Design review of a nanobody against a bacterial nucleotidyltransferase domain-containing protein

The starting design was a 112-residue nanobody that sat across helices and strands of its target, a bacterial nucleotidyltransferase domain-containing protein. All structures and binding effects described here were computed rather than measured.

Target sequence: MQLTLEQKNGLKKKLVSCLSYDKEIVRIVVFGSFVDSDDPNDMDIAVFQSSDENYLTLAMKYRRKTRPIADKIPLDIFPVRSGACDDPFLSRIMCGEIIYEKRNADMAEICR

Starting design: EVQLVESGGGLVQAGGSLRLSCVASGITDGLVIMAWYRQPPGNERDWVATIMGKHLYYADSVKGRFTVSRDNAKNTLYLQMNSLEPEDTATYYCWDYWREIWGQGTLVTVSS

Computed backbone of the complex, before any changes:
Amino acid sequence: MQLTLEQKNGLKKKLVSCLSYDKEIVRIVVFGSFVDSDDPNDMDIAVFQSSDENYLTLAMKYRRKTRPIADKIPLDIFPVRSGACDDPFLSRIMCGEIIYEKRNADMAEICR
Amino acid sequence: EVQLVESGGGLVQAGGSLRLSCVASGITDGLVIMAWYRQPPGNERDWVATIMGKHLYYADSVKGRFTVSRDNAKNTLYLQMNSLEPEDTATYYCWDYWREIWGQGTLVTVSS
């Protein structure tokens, strides 16, 4: 799917607005082909969050709230626990594009 | 209760291959983000590979030689290890990122 920079930015902004009222969300990162290519196959999202809910409950909630983006481009959402700071894999995800970060979540609370 | 059980370790000569398995039991909402780690004798656990949805990530030291994969119908994670080197000698563990549980480990010894 060919996307201009303006179209990509519109999708990112809309995604953040769909999830902006969920208090558990600490950070949202876009990664994969969406950030690496002008012709992405999908939009891959890591949602760093602090709730006690199980994975399926969170994934279904976030997919429901982001349905307007999913109607335009295939959307993969991965809820991630915000407390796993020493994982080299999470460091690889953080090299993506951060499109939302909660102001009261600082480096000391995220990465001890 | 979820448990992870690794198998497939053993003694192999340098240049050889092994396939490790990690069977997850007690799963109610599926495997999500799964990883392989390894602990060389007398050293800390090192990250090897992660599978998240369709995305595969590898440590630089194993890229091109190791392949992580998953069979969701069997709740099983695999690590195909080719072109083994003595430096690959370690106890290999699977890790469930979401549930934060380790398996018991399986020993791989690569002789020169």

Numbering is sequential along each chain, not by an antibody scheme, and residues belong to the binder unless marked as the target's. In CDR3, Trp98 lay between target Tyr55 and Leu58 on a helix and target Pro79 to Arg81 on a strand. In CDR2, Met52 and His55 covered target Phe31 and Phe78, while Lys54 paired with target Asp42. Trp47, Thr50 and Tyr57 gathered around target Phe89. Each trial changed the best design so far, called the parent.

Trial 1 made the replacement G53S in CDR2, where glycine had only grazed target Phe78. The variant was predicted to bind about equally well and was set aside. Serine rested against that ring, apparently adding too little surface to matter.

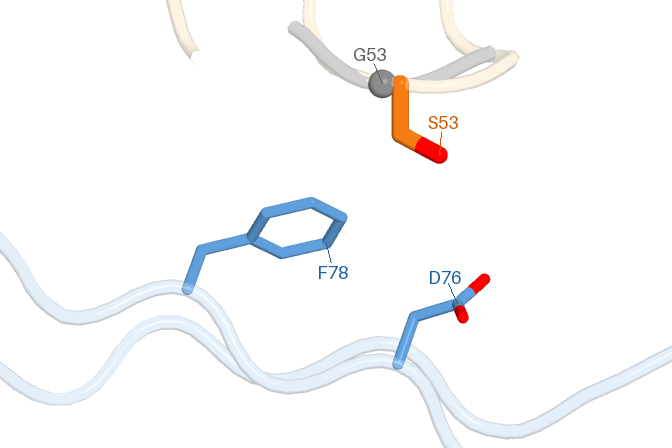
G53S near target Asp76 and Phe78, with the old side chain gray, the new one orange and target residues blue. The close-ups each come from a single predicted structure, whose polar contacts are dashed; the text follows the consensus of the predictions, so the two can differ.

Trial 2 combined V32I and Y97F. Val32 in CDR1 had touched target Tyr55, and Tyr97 in CDR3 had touched target Asp87 and Leu90. Introducing the pair was predicted to leave binding intact, and the parent stayed. Both residues kept those partners, and Phe97 added target Val80, suggesting that the hydroxyl was dispensable in this setting.

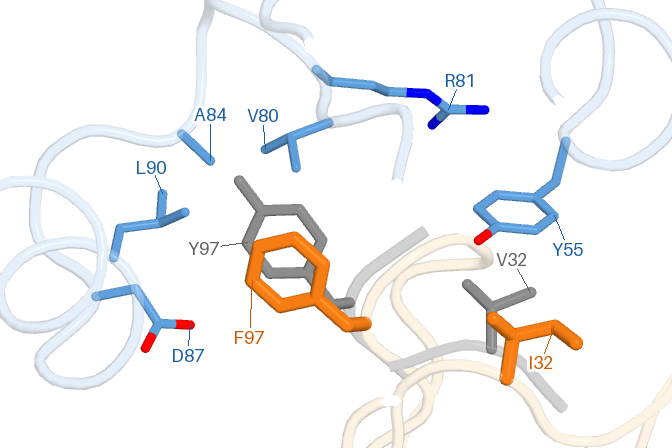
Y97F and V32I with target Tyr55, Val80, Asp87 and Leu90.

Trial 3 tried Y97L, removing the ring that lay against target Asp87 and Leu90. Predicted binding strength seemed level with the parent's, so nothing changed hands. Leucine held only target Leu90, and Tyr58 lost its backbone hydrogen bond to target Arg92. A fairly large hydrophobic side chain may have been sufficient here.

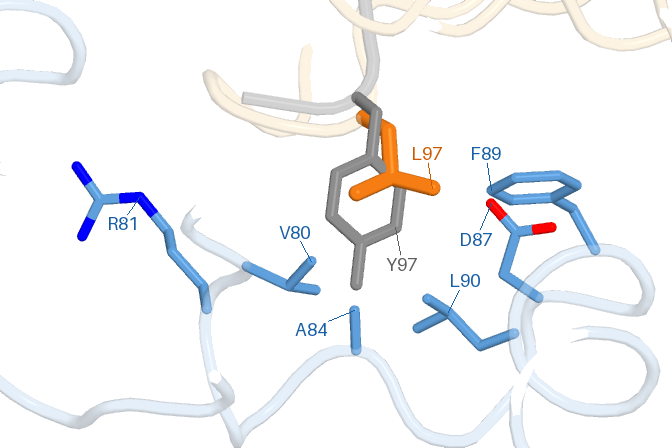
Y97L with target Val80, Asp87, Phe89 and Leu90.

Trial 4 paired D29P with Y97N. Asp29 in CDR1 had skimmed target Asn54, Tyr55 and Leu56, while Tyr97 met target Asp87 and Leu90. After these replacements, the binder was expected to bind more loosely, and both were dropped. Proline made no lasting contact, asparagine only brushed target Val80 and Arg81, and Tyr37, Trp47 and Tyr58 each lost an interaction. Reduced packing at 97 was a plausible cause, but the proline could also have contributed.

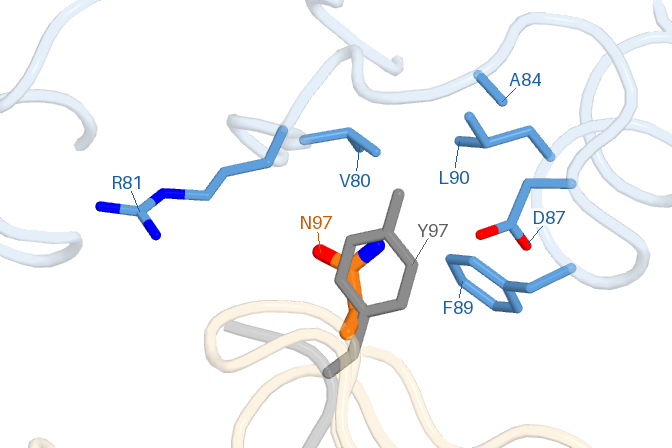
Y97N with target Val80, Arg81, Asp87 and Leu90.

Trial 5 introduced V32T at the valine touching target Tyr55. The predicted binding outlook was neutral, and valine was retained. Threonine, similar in shape but more polar, made the same contact, so its hydroxyl seemed to cost little.

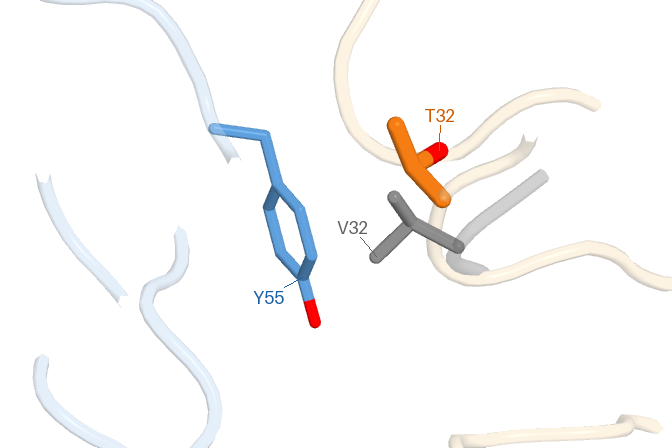
V32T beside target Tyr55.

Trial 6 replaced the same valine, still against target Tyr55, through V32Y. The variant was predicted to bind better and became the parent. Tyr32 had the same partner, so the contacts alone did not explain the gain, though a broad ring could plausibly cover more of the target's tyrosine.

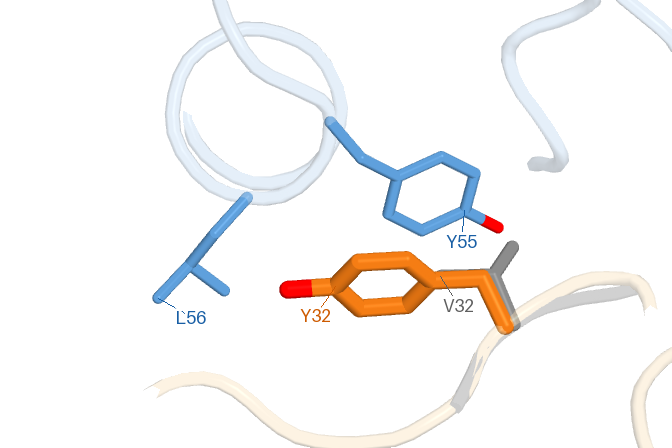
V32Y with target Tyr55 and Leu56.

Trial 7 made Y97G. In this parent, Tyr97 packed against target Asp87 and Leu90 and also hydrogen-bonded to the aspartate. Introducing glycine was predicted to lower binding, and it was discarded. The position lost steady contact with the target, and a new touch between Tyr37 and target Pro88 apparently could not make up for the missing side chain.

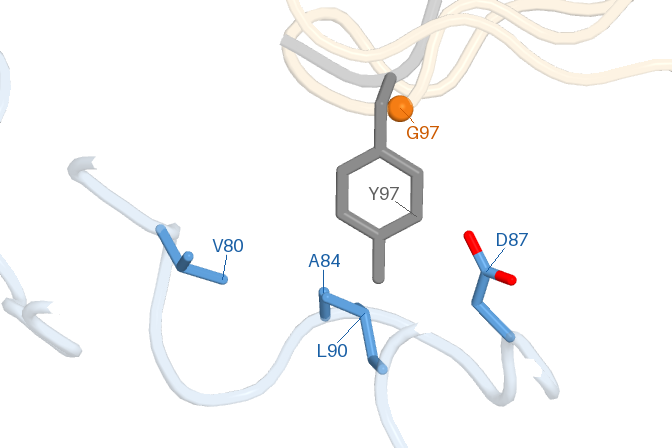
Y97G with target Val80, Ala84, Asp87 and Leu90.

Trial 8 tested W98L. The tryptophan had spanned target Asn54, Tyr55, Leu58, Pro79, Val80 and Arg81, with a backbone hydrogen bond to the arginine. Predicted binding strength was far lower than the parent's, and tryptophan stayed. Leucine reached only target Tyr55. It was probably too small to bridge helix and strand as the wide indole ring had.

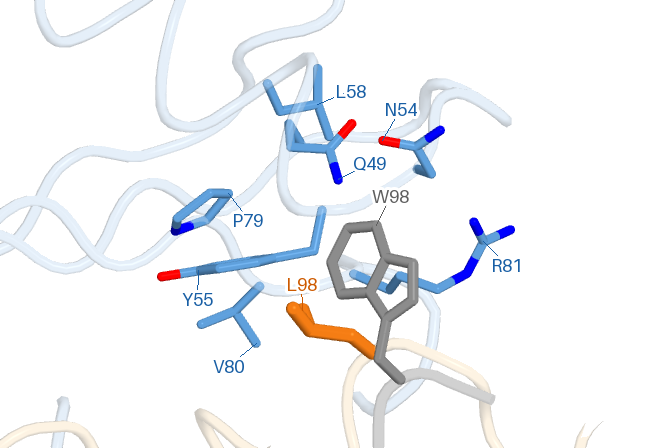
W98L with target Asn54, Tyr55, Leu58, Pro79, Val80 and Arg81.

Trial 9 made H55F in CDR2, where histidine lay against target Phe31, Asp44 and Phe78 and hydrogen-bonded to the aspartate. After H55F, the binder was expected to bind tighter, and the replacement was carried forward. Phenylalanine kept the packing without the hydrogen bond, suggesting that a nonpolar ring suited the neighboring aromatics better. Shifts elsewhere may also have helped: Asp29 and Gly30 gained backbone hydrogen bonds to target Tyr55, and Tyr32 bonded to the backbone of target Pro79, although Tyr97 left target Asp87.

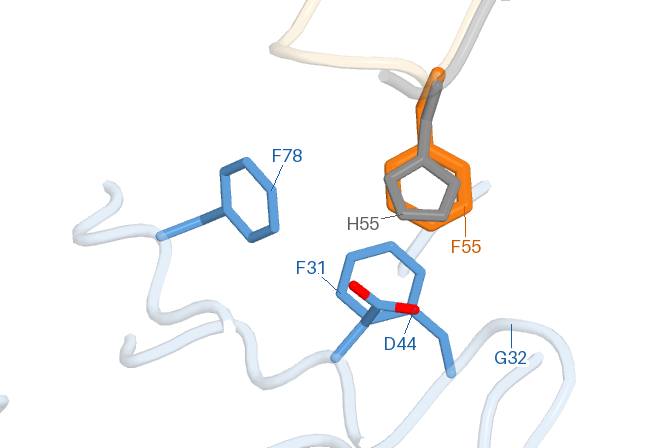
H55F with target Phe31, Gly32, Asp44 and Phe78.

Trial 10 applied T50G to a CDR2 threonine resting on target Phe89. The modelled outlook for binding was neutral, and the parent was kept. Glycine hardly reached the ring, and the CDR1 hydrogen bonds gained in trial 9 disappeared. Other contacts may have compensated, as Ala35 met target Phe89, Tyr57 met target Ile93, and Tyr37 bonded to target Asp87.

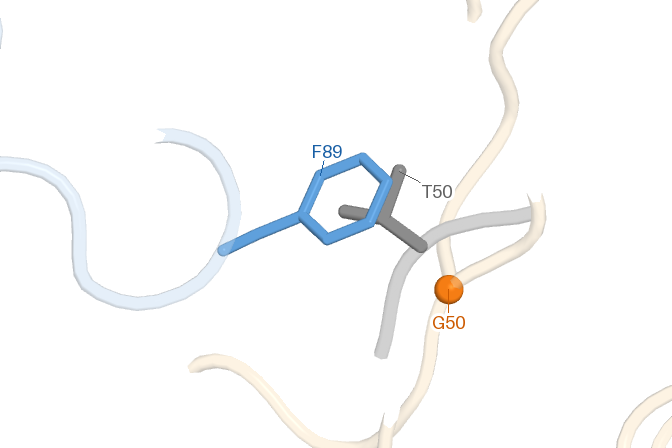
T50G beside target Phe89.

Trial 11 tried I33L in CDR1, where isoleucine also touched target Phe89. The variant was predicted to bind far worse and was rejected. Leucine contacted target Tyr55 instead, and the same CDR1 hydrogen bonds were lost. Since trial 10 had tolerated that loss, the likelier cause was the fit of isoleucine's branched shape beside target Phe89.

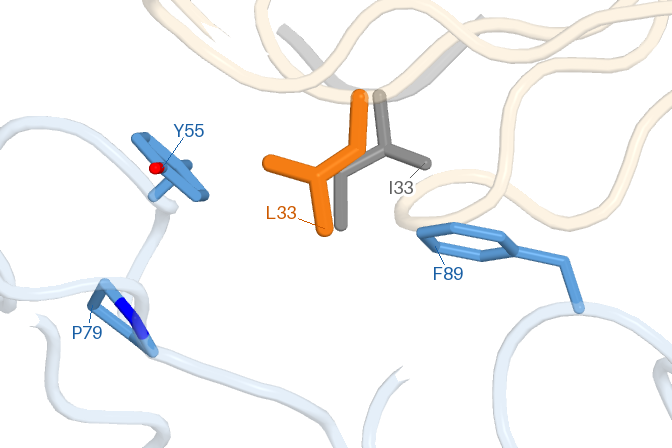
I33L with target Tyr55, Pro79 and Phe89.

Trial 12 made Y32I. Tyr32 by then lay against target Tyr55, Phe78 and Pro79 and hydrogen-bonded to the proline's backbone. Introducing isoleucine was predicted to lower binding, so tyrosine remained. Only the contact with target Tyr55 survived at this position, and Asp29 and Gly30 lost their bonds to it. As with valine and threonine, a short side chain seemed unable to match the ring's reach.

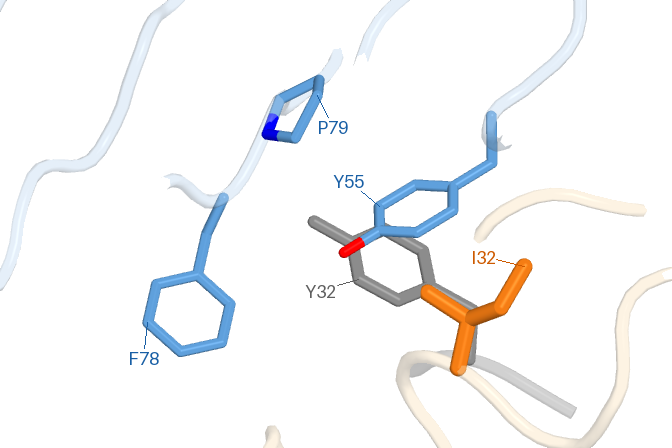
Y32I with target Tyr55, Phe78 and Pro79.

Trial 13 tested I33Y, again at the isoleucine on target Phe89. Computed binding strength fell far below the parent's, and the replacement was dropped. Tyrosine touched target Asp87, Phe89 and Leu90 and hydrogen-bonded to the aspartate, but Trp47 came off target Phe89 and the Asp29 and Gly30 backbone bonds vanished. Its added contacts may have come at the expense of its neighbors' fit.

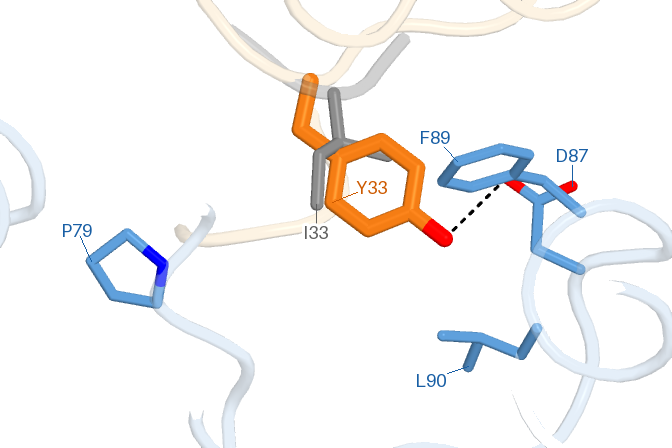
I33Y with target Pro79, Asp87, Phe89 and Leu90.

Trial 14 introduced D29V, where the aspartate's backbone had bonded to target Tyr55. After D29V, the binder was expected to hold more loosely, and the parent stood. Valine had no stable partner, Gly30 and Tyr32 lost their hydrogen bonds, and Leu31 and Tyr32 met target Leu56. Because the original contact used the backbone, the effect probably arose through loop shape.

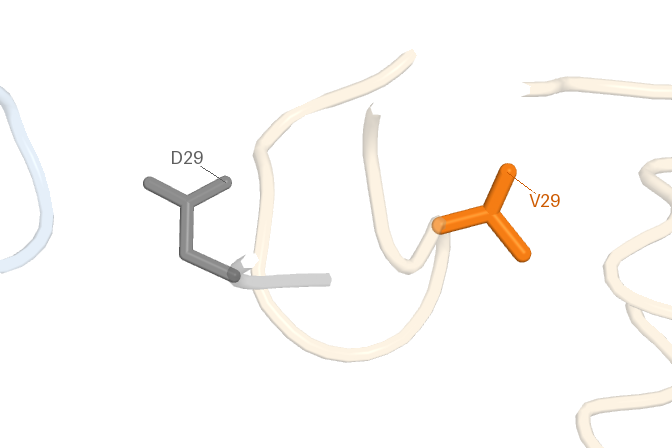
D29V with the old binder overlaid on the new pose and no target residue near enough to draw.

Trial 15 combined F55Y and Y97T. Phe55 had covered target Phe31, Asp44 and Phe78, while Tyr97 touched target Val80 and Ala84 and bonded to the backbone of target Arg81. The predicted binding outlook was negative, and neither was kept. The binder's new Tyr55 retained the packing and hydrogen-bonded to target Asp44, while Thr97 made only a bond to target Asp87. Trp47 and Tyr58 also lost contacts. Added polarity at 55 or lost bulk at 97 could have been responsible.

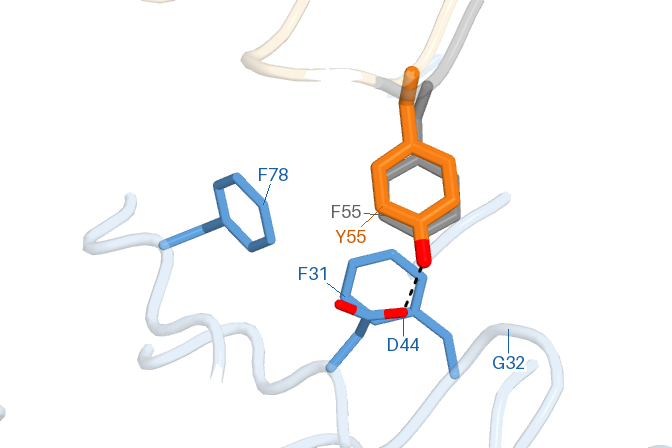
F55Y with target Phe31, Gly32, Asp44 and Phe78.

Trial 16 made M52W in CDR2, where methionine reached target Phe31, Phe78, Phe89 and Ile93. The variant was predicted to bind far worse and was not adopted. Tryptophan kept target Phe31 and Phe78 and found target Val80, but gave up target Phe89 and Ile93. A flexible chain probably fitted this hydrophobic patch better than a bulky, rigid ring.

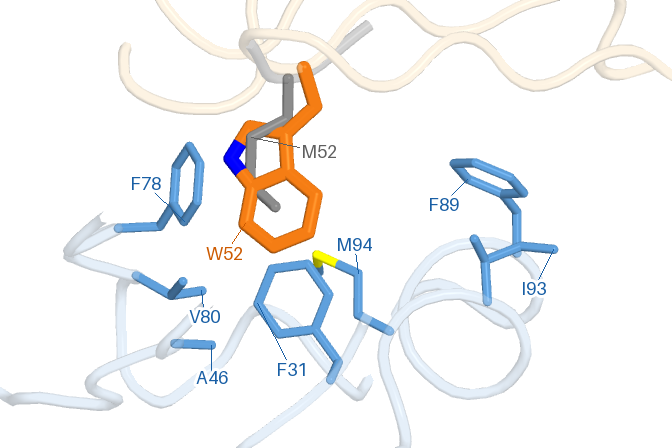
M52W with target Phe31, Phe78, Val80, Phe89 and Ile93.

Trial 17 joined K54W with F55I. Lys54 had formed salt bridges with target Asp42 and Asp44, and Phe55 had lain on target Phe31, Asp44 and Phe78. Introducing both was predicted to lower binding sharply, leaving the parent in place. Trp54 touched target Asp76 instead, and Ile55 kept only the two phenylalanines. Losing the charge pairing and losing the ring were both plausible costs, but could not be separated.

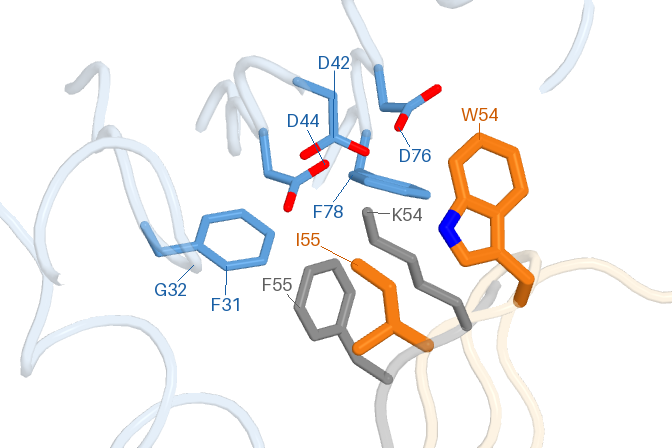
F55I and K54W with target Phe31, Asp42, Asp44, Asp76 and Phe78.

Trial 18 paired L56T with E100R. The binder's Leu56 in CDR2 had no regular contact, while Glu100 in CDR3 formed a salt bridge with target Arg81. Predicted binding strength was higher than the parent's, and both replacements were carried forward. Thr56 stayed clear of the target, and Arg100 lay against target Arg81 despite their like charges. Tyr97 gained a backbone bond to that arginine and packing on target Asp87, and Trp98 bonded to the backbone of target Pro79, while the CDR1 hydrogen bonds from trial 9 were lost. Closer seating of CDR3 may explain the gain, but neither replacement could be credited alone.

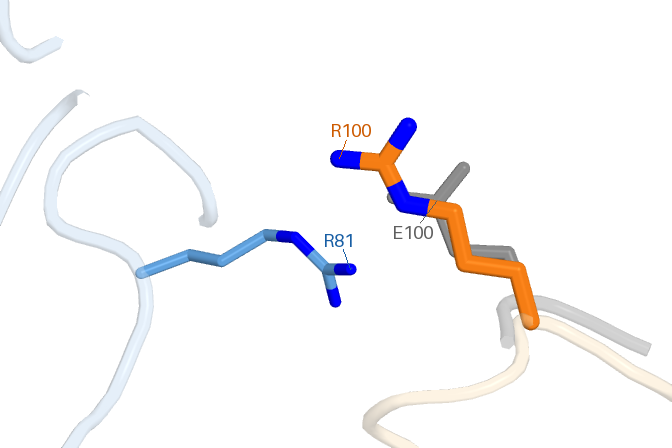
E100R beside target Arg81.

Trial 19 tested Y97F by itself. Tyr97 now touched target Val80, Arg81, Asp87 and Phe89 and was hydrogen-bonded to the arginine, including its backbone. After Y97F, the binder was expected to bind more loosely, so tyrosine was retained. Phenylalanine contacted target Val80, Ala84, Asp87 and Leu90 without those bonds. Trp98 lost its bond to target Pro79, and Asp60 lost a salt bridge to target Arg92. Unlike in trial 2, the hydroxyl seemed to matter, perhaps because it now helped anchor CDR3 to the strand.

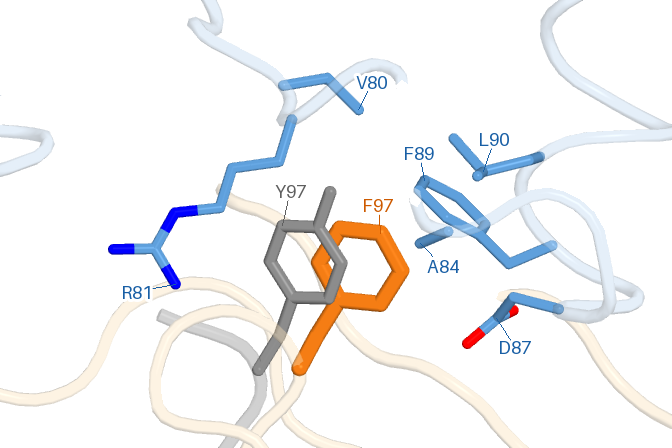
Y97F with target Val80, Arg81, Ala84, Asp87, Phe89 and Leu90.

The best design overall came from trial 18 and carried V32Y, H55F, L56T and E100R. It was predicted to bind far better than the starting design, and its interface was modelled with confidence.

Final design: EVQLVESGGGLVQAGGSLRLSCVASGITDGLYIMAWYRQPPGNERDWVATIMGKFTYYADSVKGRFTVSRDNAKNTLYLQMNSLEPEDTATYYCWDYWRRIWGQGTLVTVSS

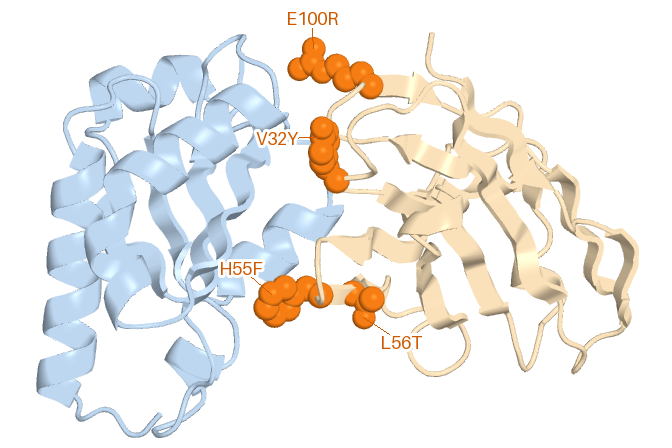
The whole final complex, with the target pale blue, the binder pale orange and side chains that differ from the start as orange spheres.

The predictions favored large, well-fitted side chains on this target's hydrophobic surfaces: tryptophan at binder position 98 between the helix and strand, tyrosine at 32 against target Tyr55, and phenylalanine at 55 over target Phe31 and Phe78. Position 97 preferred bulk, and in the final setting a tyrosine able to bond to target Arg81. Shape appeared decisive at Ile33 beside target Phe89 and at the flexible Met52, where the alternatives tried brought large predicted losses.

The predictions also supported keeping Asp29 and, on evidence from paired replacements only, keeping Lys54 near target Asp42 and Asp44 and adopting Thr56 with Arg100. Positions 50 and 53 tolerated the small residues tried. They argued against shrinking 32 or 98, stripping the side chain from 97, enlarging 33 or 52, and assuming that an extra hydrogen bond or salt bridge would outweigh good packing.